Researcher: The target is general transcription and DNA repair factor IIH subunit TFB5 from Chlorella, possibly just one domain of it: MVQATHGVLITGDVVLIEFIRSLNEEQPPKERFIIKDLGEKNLFIKDKKVEFVQKKVAEWQQSLRFEPKKDQQQQQQQ

The starting design is this nanobody: QVQLVESGGGLVQAGGSLRLSCAASGRTFFLYAVGWFRQAPGKEREFVAAISALGDSTYYADSVKGRFTISRDNAKNTVYLQMNSLKPEDTAVYYCAALLIPRDPSSPEDYHYWGQGTQVTVSS

Here is the predicted structure of the unmutated complex.
């Protein structure tokens, strides 16, 4: 009996998809999460890793600028 | 995979300038933030400067601010460290390193890929 592989299709621009590929290659082999590379804008990834990937994408997007958040904190609230 | 090779080190008199290069292999280098670190004999590896993947954000150690400038040319897969007003205290082996998600660009433990280093010696 063949068990179905659970996964999620990630669709994005070329830069985002290349980031996710690079992230996958940096994981230990046991932690790699791309099931199928579907071209420049699509990846099929392990469903158990979706939250991990989302967190890493968010961290990456925040890191595109090296702004010191402590030194540049806005004091909007008192 | 990213491989990094530093060049441009050498001997220079105090007050002089050098430009270091960090040449990278791999088509995904443009995704990586790059940091320069240095290590003098008997000392721990010290952060020098970092540049974001897009090259629009930089961060410097206080000891080099105003003297060193980090830049990158993604078309050439190369990051540069322009070192001006060099002091004997700048003498060290300089390493470039690459990091995909820079949480703390000054922390060497976060960097995944490292070059072999290039020696910079500043004489009085």
């Amino acid at each position: 009996m063949v068990q179905a592989t659970h996964g999620v299709l990630i669709t994005g621009d070329v830069v985002l998809i290349e980031f996710i590929r690079s992230l996958n290659e940096e994981q230990p082999p046991k932690e790699r999460f791309i099931i199928k590379d579907l071209g420049e804008k699509n990846l099929f990834i392990k469903d158990k890793k979706v939250e991990f990937v989302q967190k890493k994408v968010a961290e990456w997007q925040q890191s595109l600028r090296f702004e010191p958040k402590k030194d540049q904190q806005q004091q909007q609230q008192q | 995979q990213v491989q990094l090779v530093e060049s441009g080190g050498g001997l220079v008199q105090a007050g002089g300038s050098l430009r270091l290069s960090c040449a990278a292999s791999g088509r995904t280098f443009f995704l990586y933030a790059v940091g320069w670190f240095r290590q003098a004999p008997g000392k721990e590896r010290e952060f020098v400067a970092a540049i974001s993947a897009l090259g629009d954000s930089t961060y410097y150690a206080d000891s080099v601010k105003g003297r060193f400038t980090i830049s990158r040319d993604n078309a050439k897969n190369t990051v540069y460290l322009q070192m001006n007003s060099l002091k004997p205290e700048d003498t060290a082996v300089y390493y470039c390193a690459a990091l995909l998600i820079p949480r703390d660009p000054s922390s060497p433990e976060d960097y995944h890929y490292w070059g072999q280093g290039t020696q910079v010696t500043v004489s009085s």

How does it sit on the target?

Modeller: It has no reliably predicted placement. All structures and binding effects here are computed, not measured, and may be mistaken. Residues are numbered sequentially along each chain, not by an antibody scheme.

Researcher: What does L54I do in the binder's CDR2?

Modeller: The modelled interaction is about the same. The edit only moves the branch in a hydrophobic side chain, and the placement stays uncertain. We keep the starting design as the parent sequence.

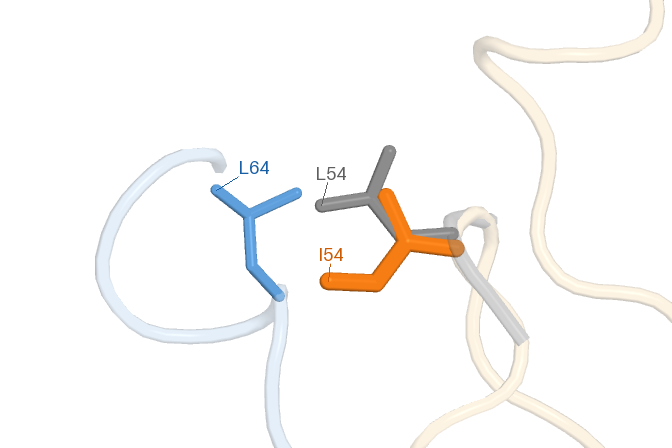
L54I near target L64, with the old side chain in gray, the new one in orange and target residues in blue. Here and below, any dashes link polar atoms that lie close in one sampled model; the discussion ignores those that don't recur across predictions.

Researcher: And I101Y, in CDR3?

Modeller: The modelled interaction gets weaker. Tyrosine is bulkier and more polar than isoleucine, but neither version has a dependable pose to show whether that matters.

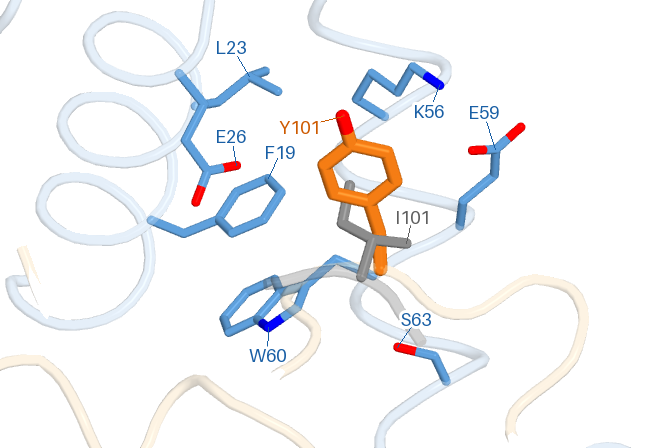
I101Y with target residues including F19, K56, E59 and W60.

Researcher: What about S52N, in CDR2?

Modeller: It makes little predicted difference. Asparagine offers a larger hydrogen-bonding group than serine, yet the binder remains unsettled, and the edit is not kept.

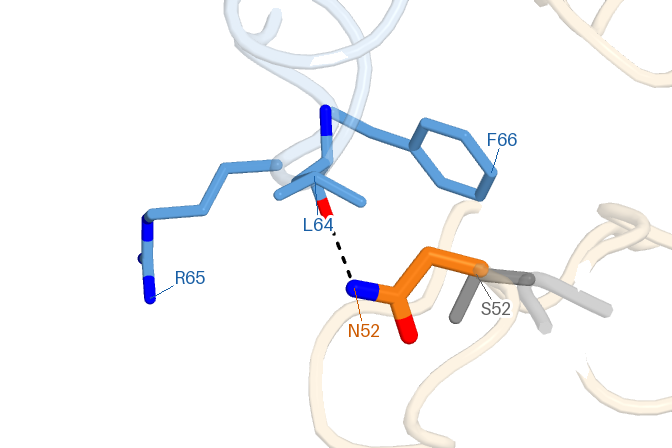
S52N beside target L64, R65 and F66.

Researcher: How does I101R fare?

Modeller: It weakens the modelled interaction. Like tyrosine, charged arginine may be a poor substitute for a compact hydrophobic residue, though there are no trustworthy contacts to confirm that.

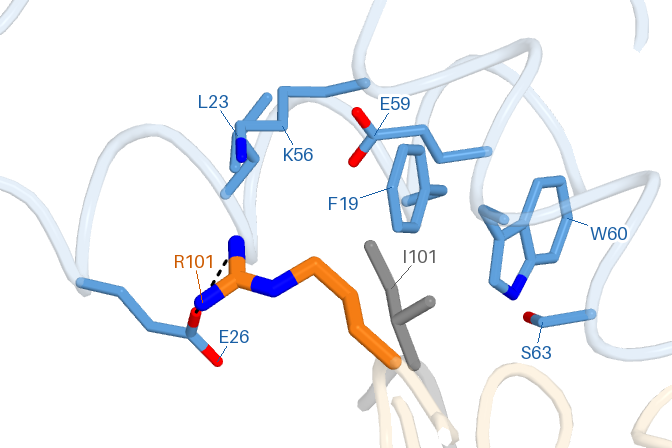
I101R with target residues including F19, K56, E59 and W60.

Researcher: What happens with Y32N, in CDR1?

Modeller: The modelled interaction hardly changes. Trading the ring for a small amide leaves the pose unresolved, so the parent sequence stands.

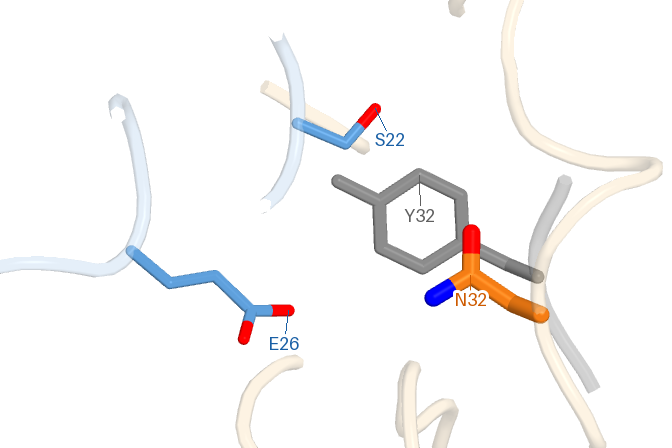
Y32N near target S22 and E26.

Researcher: And Y59L, in CDR2?

Modeller: The modelled interaction gets stronger. The binder now has a credible pose, with L59 against F66 in a target loop. The smaller leucine may accommodate that ring more easily than tyrosine. This variant becomes the parent sequence.

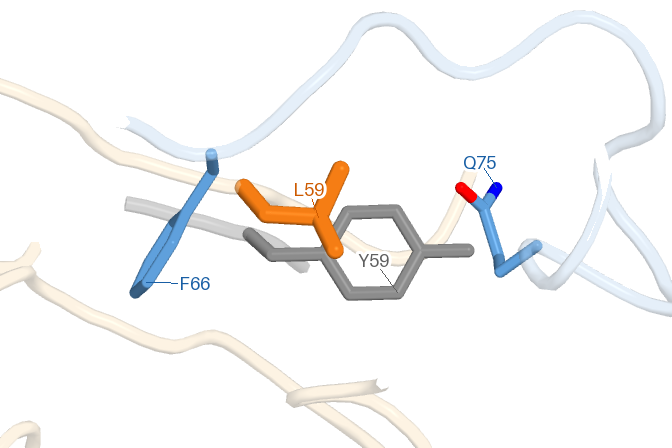
Y59L with target F66 and Q75.

Researcher: What does P105L do in CDR3?

Modeller: The predicted interaction is weaker. Proline rests against target F66, whereas with leucine the whole placement becomes uncertain again. Proline's constrained backbone may help hold CDR3 in shape.

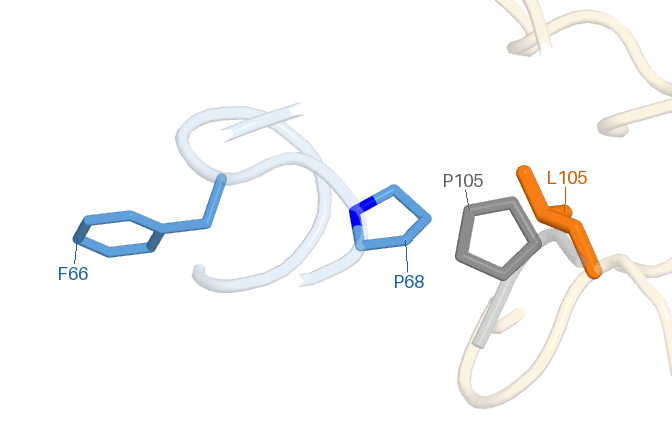
P105L near target F66 and P68.

Researcher: How about G55L, in CDR2?

Modeller: The modelled interaction gets much stronger. Glycine makes no consistent contact, while leucine lies against target L64 and R65, plausibly covering exposed hydrophobic surface.

The interface also rearranges. Hydrogen bonds form from binder T28 to target S22, from the binder's L31 backbone to target W60, and from binder S52 to the target's L64 backbone. Binder D56 loses its salt bridge to target R65, and binder A33 and L100 leave target F66 and E26, respectively. The parent sequence now carries Y59L and G55L.

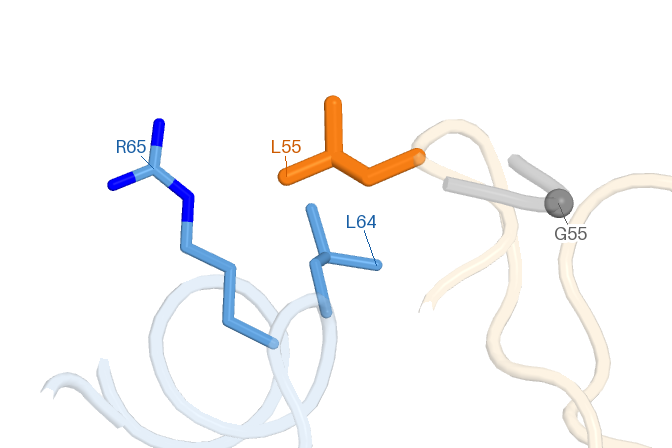
G55L beside target L64 and R65, with the old binder laid onto the new pose.

Researcher: What does L54I do in this background?

Modeller: The modelled interaction holds about level. Both side chains contact W60 and L64 on a target helix, so this patch seems to accept either shape. Leucine stays.

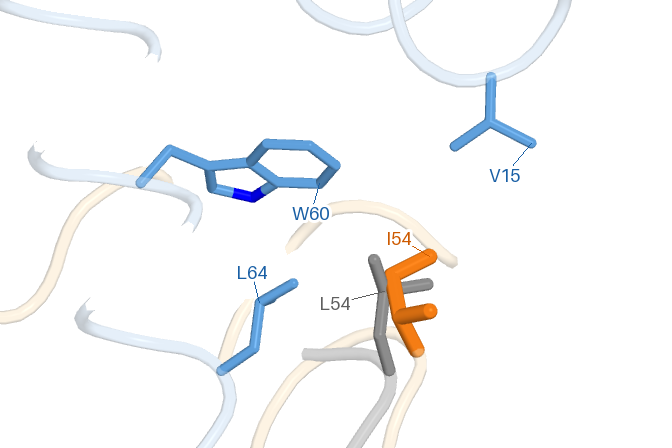
L54I with target V15, W60 and L64.

Researcher: And P105Y?

Modeller: The modelled interaction becomes far weaker. Tyrosine keeps the contact with target F66 and adds a hydrogen bond to the target's S63 backbone. Elsewhere, binder L54 and L100 gain contacts, but L31 loses its backbone bond to target W60, while binder A50 and S57 lose packing on target F66 and R65. As with leucine, a larger residue without proline's constraint may disturb the fit.

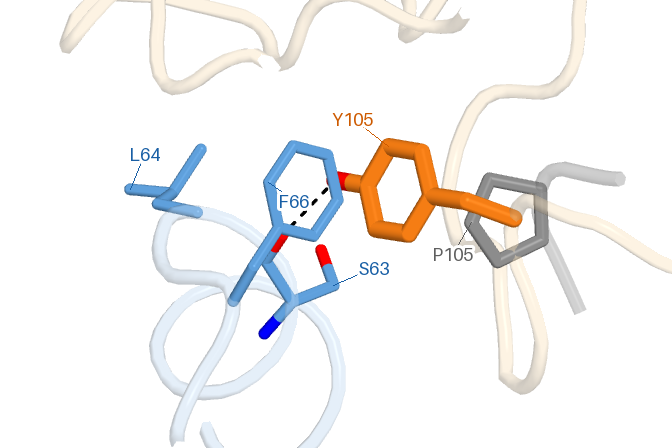
P105Y with target S63, L64 and F66.

Researcher: What comes of S57I, in CDR2?

Modeller: It gives a weaker modelled interaction. Both residues touch target R65 and F66, but only serine hydrogen-bonds to the F66 backbone. The bond from binder H112 to target E26 also goes. Extra packing by binder A33 and L100 apparently cannot replace those polar contacts.

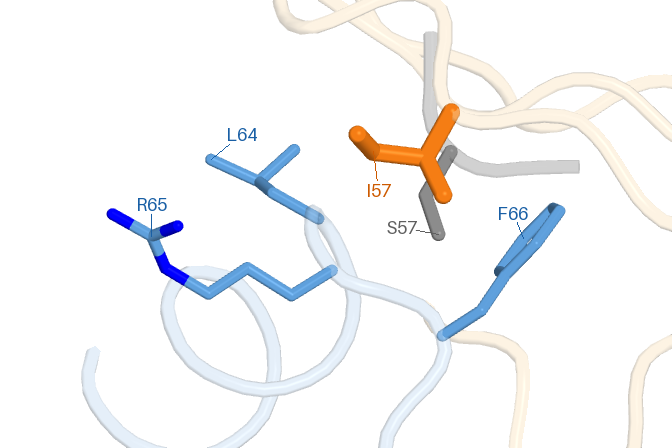
S57I beside target L64, R65 and F66.

Researcher: And L31F, in CDR1?

Modeller: The modelled interaction weakens sharply. Phenylalanine retains leucine's contacts with target E18, F19 and W60, including the backbone hydrogen bond, and also reaches S22. Binder H112 again loses target E26. The ring may be too bulky between these helical residues, though the contacts alone don't explain so large a drop.

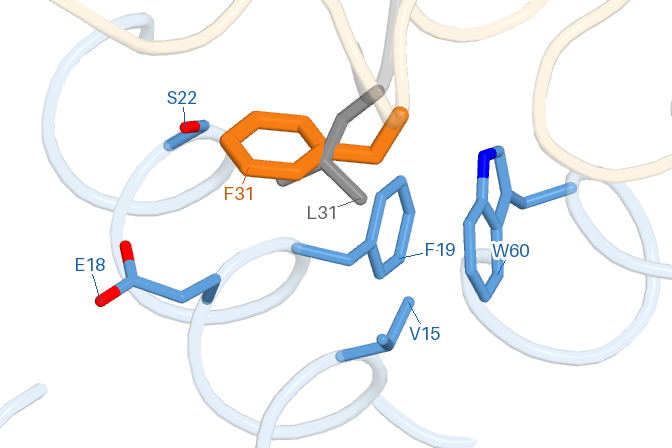
L31F among target V15, E18, F19, S22 and W60.

Researcher: What about L100R, in CDR3?

Modeller: A much weaker interaction is predicted. Leucine sits against target F19, S22 and L23. Arginine gives up L23 while gaining a hydrogen bond to S22 and a salt bridge to E26. Binder T28 and H112 lose their bonds to those same two residues, so arginine may simply displace existing partners while sacrificing hydrophobic packing.

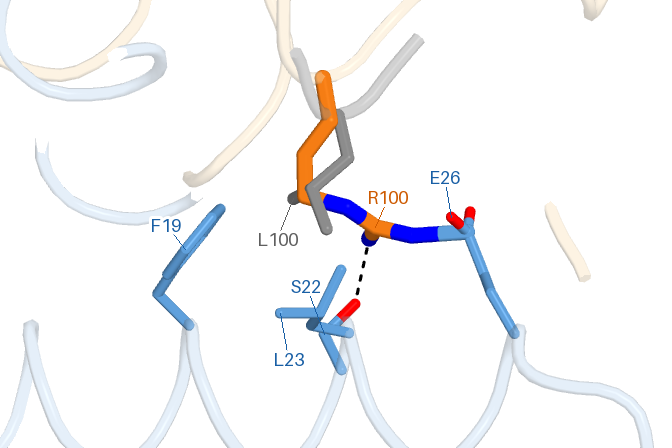
L100R with target F19, S22, L23 and E26.

Researcher: How does L54N compare?

Modeller: The modelled interaction gets much weaker. Where leucine covers target W60 and L64, asparagine only grazes L64, and binder H112 and Y113 lose contacts with target E26. Since isoleucine is tolerated, this position appears to need a hydrophobic side chain.

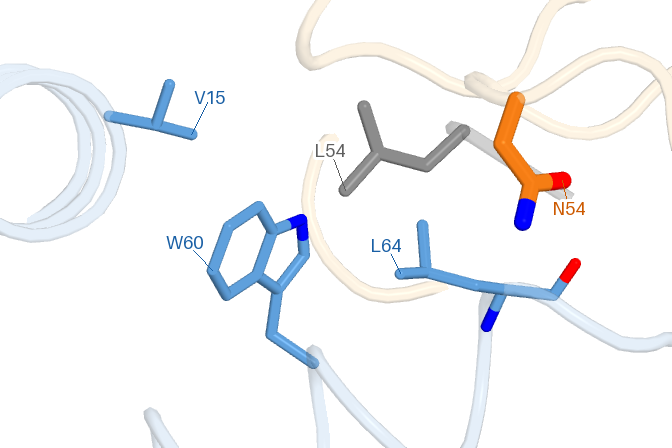
L54N with target V15, W60 and L64.

Researcher: And R27Y, in CDR1?

Modeller: That weakens the modelled interaction. Arginine forms a salt bridge with target E18, despite lying near the target's positive R21. Tyrosine removes the like-charge pairing but only brushes E18, suggesting that the attraction outweighs the repulsion.

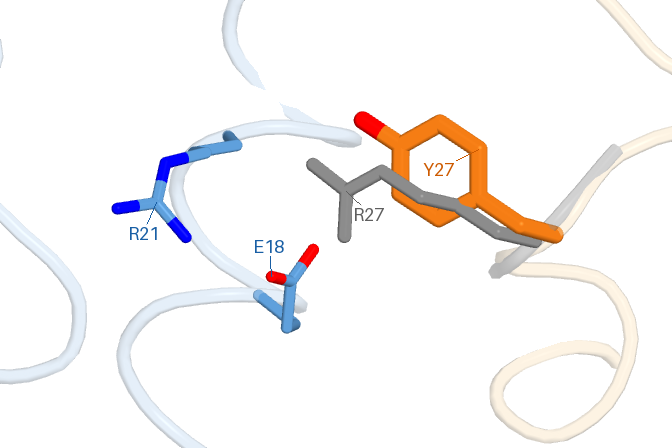
R27Y near target E18 and R21.

Researcher: What does I101P do?

Modeller: The modelled interaction is far weaker. Isoleucine spans target F19, K56, E59 and W60, while proline reaches only W60. Binder L100 also loses target L23, and binder H112 loses target E26. Proline may be too short and may bend the loop. With tyrosine and arginine also unfavorable earlier, isoleucine's size and hydrophobicity both seem to matter.

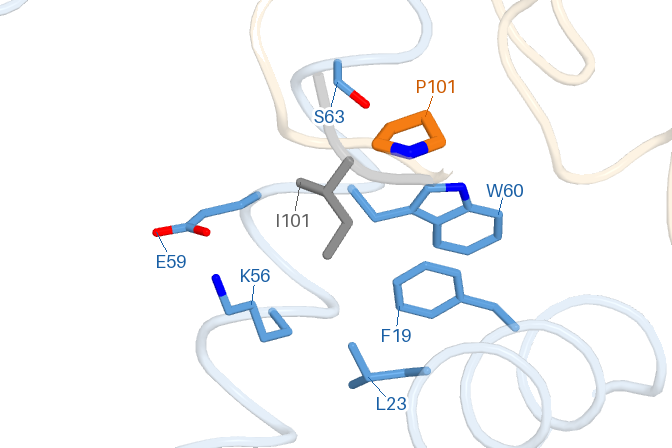
I101P with target residues including F19, K56, E59 and W60.

Researcher: And L99I, in CDR3?

Modeller: The modelled interaction gets stronger. Neither residue touches the target consistently, so direct contacts don't explain it. Binder R27 no longer sits close to target R21, and isoleucine may adjust the loops indirectly, but that is conjecture. The edit joins Y59L and G55L in the parent sequence.

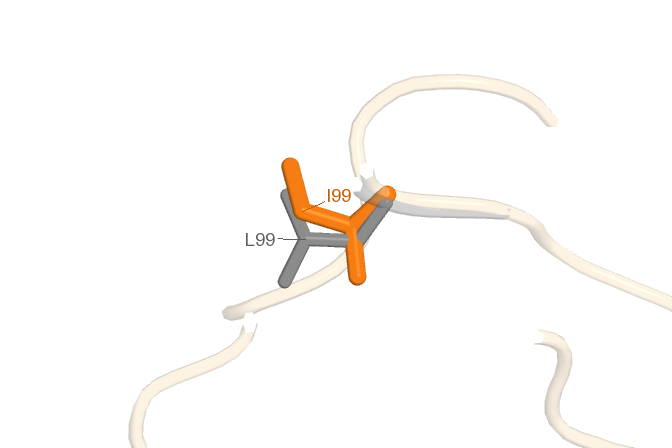
L99I, with no target residue close enough to be drawn.

Researcher: What happens with L55G?

Modeller: The modelled interaction becomes much weaker. Glycine loses leucine's contact with target L64, and neighboring binder L54 loses target W60. This reversal supports the idea that L55 both packs directly and steadies its neighbor, so leucine stays.

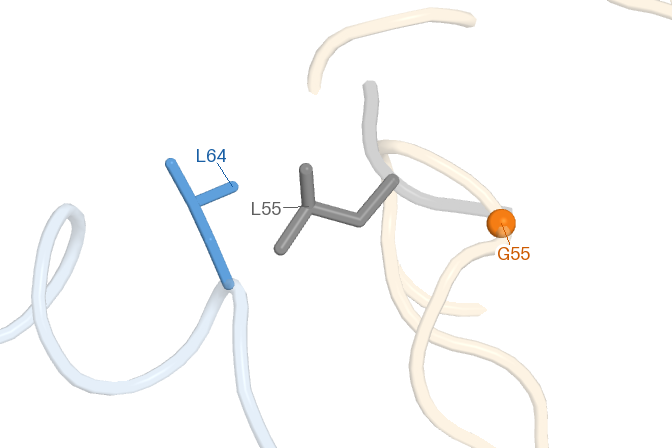
L55G beside target L64.

Researcher: Which design is best overall?

Modeller: The one carrying G55L, Y59L and L99I. Its modelled interaction is far stronger than the starting design's, and its interface is confidently predicted, although L59 no longer makes a steady target contact.

Its sequence is: QVQLVESGGGLVQAGGSLRLSCAASGRTFFLYAVGWFRQAPGKEREFVAAISALLDSTLYADSVKGRFTISRDNAKNTVYLQMNSLKPEDTAVYYCAAILIPRDPSSPEDYHYWGQGTQVTVSS

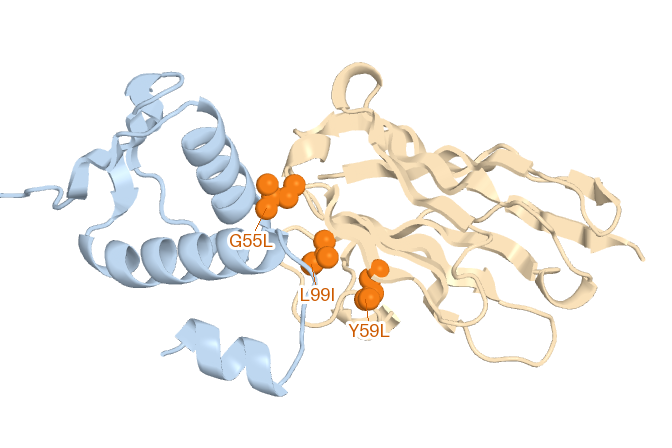
The whole final complex, with the target in pale blue, the binder in pale orange and side chains that differ from the start as orange spheres.

Researcher: What does this target want from a binder?

Modeller: The predictions favor aliphatic side chains over the target's helical surface around F19, L23, W60 and L64. That means binder L31, L100 and I101 around F19, leucine or isoleucine at 54 against W60 and L64, and leucine at 55 against L64. Just off the interface, they prefer leucine at 59 and isoleucine at 99.

At the target's loop, they favor P105 against F66 and a small hydrogen-bonding residue, S57, for the F66 backbone. Other polar contacts complete the modelled interface: binder S52 bonds to the target's L64 backbone, T28 to target S22, and Y32, H112 and Y113 to target E26. Arginine is also preferred to tyrosine at 27.

The predictions argue against aromatic rings at 31, 101 and 105, arginine at 100 or 101, proline at 101, asparagine at 54, glycine at 55 and isoleucine at 57. They give little reward for a new hydrogen bond or salt bridge that costs existing packing and polar contacts.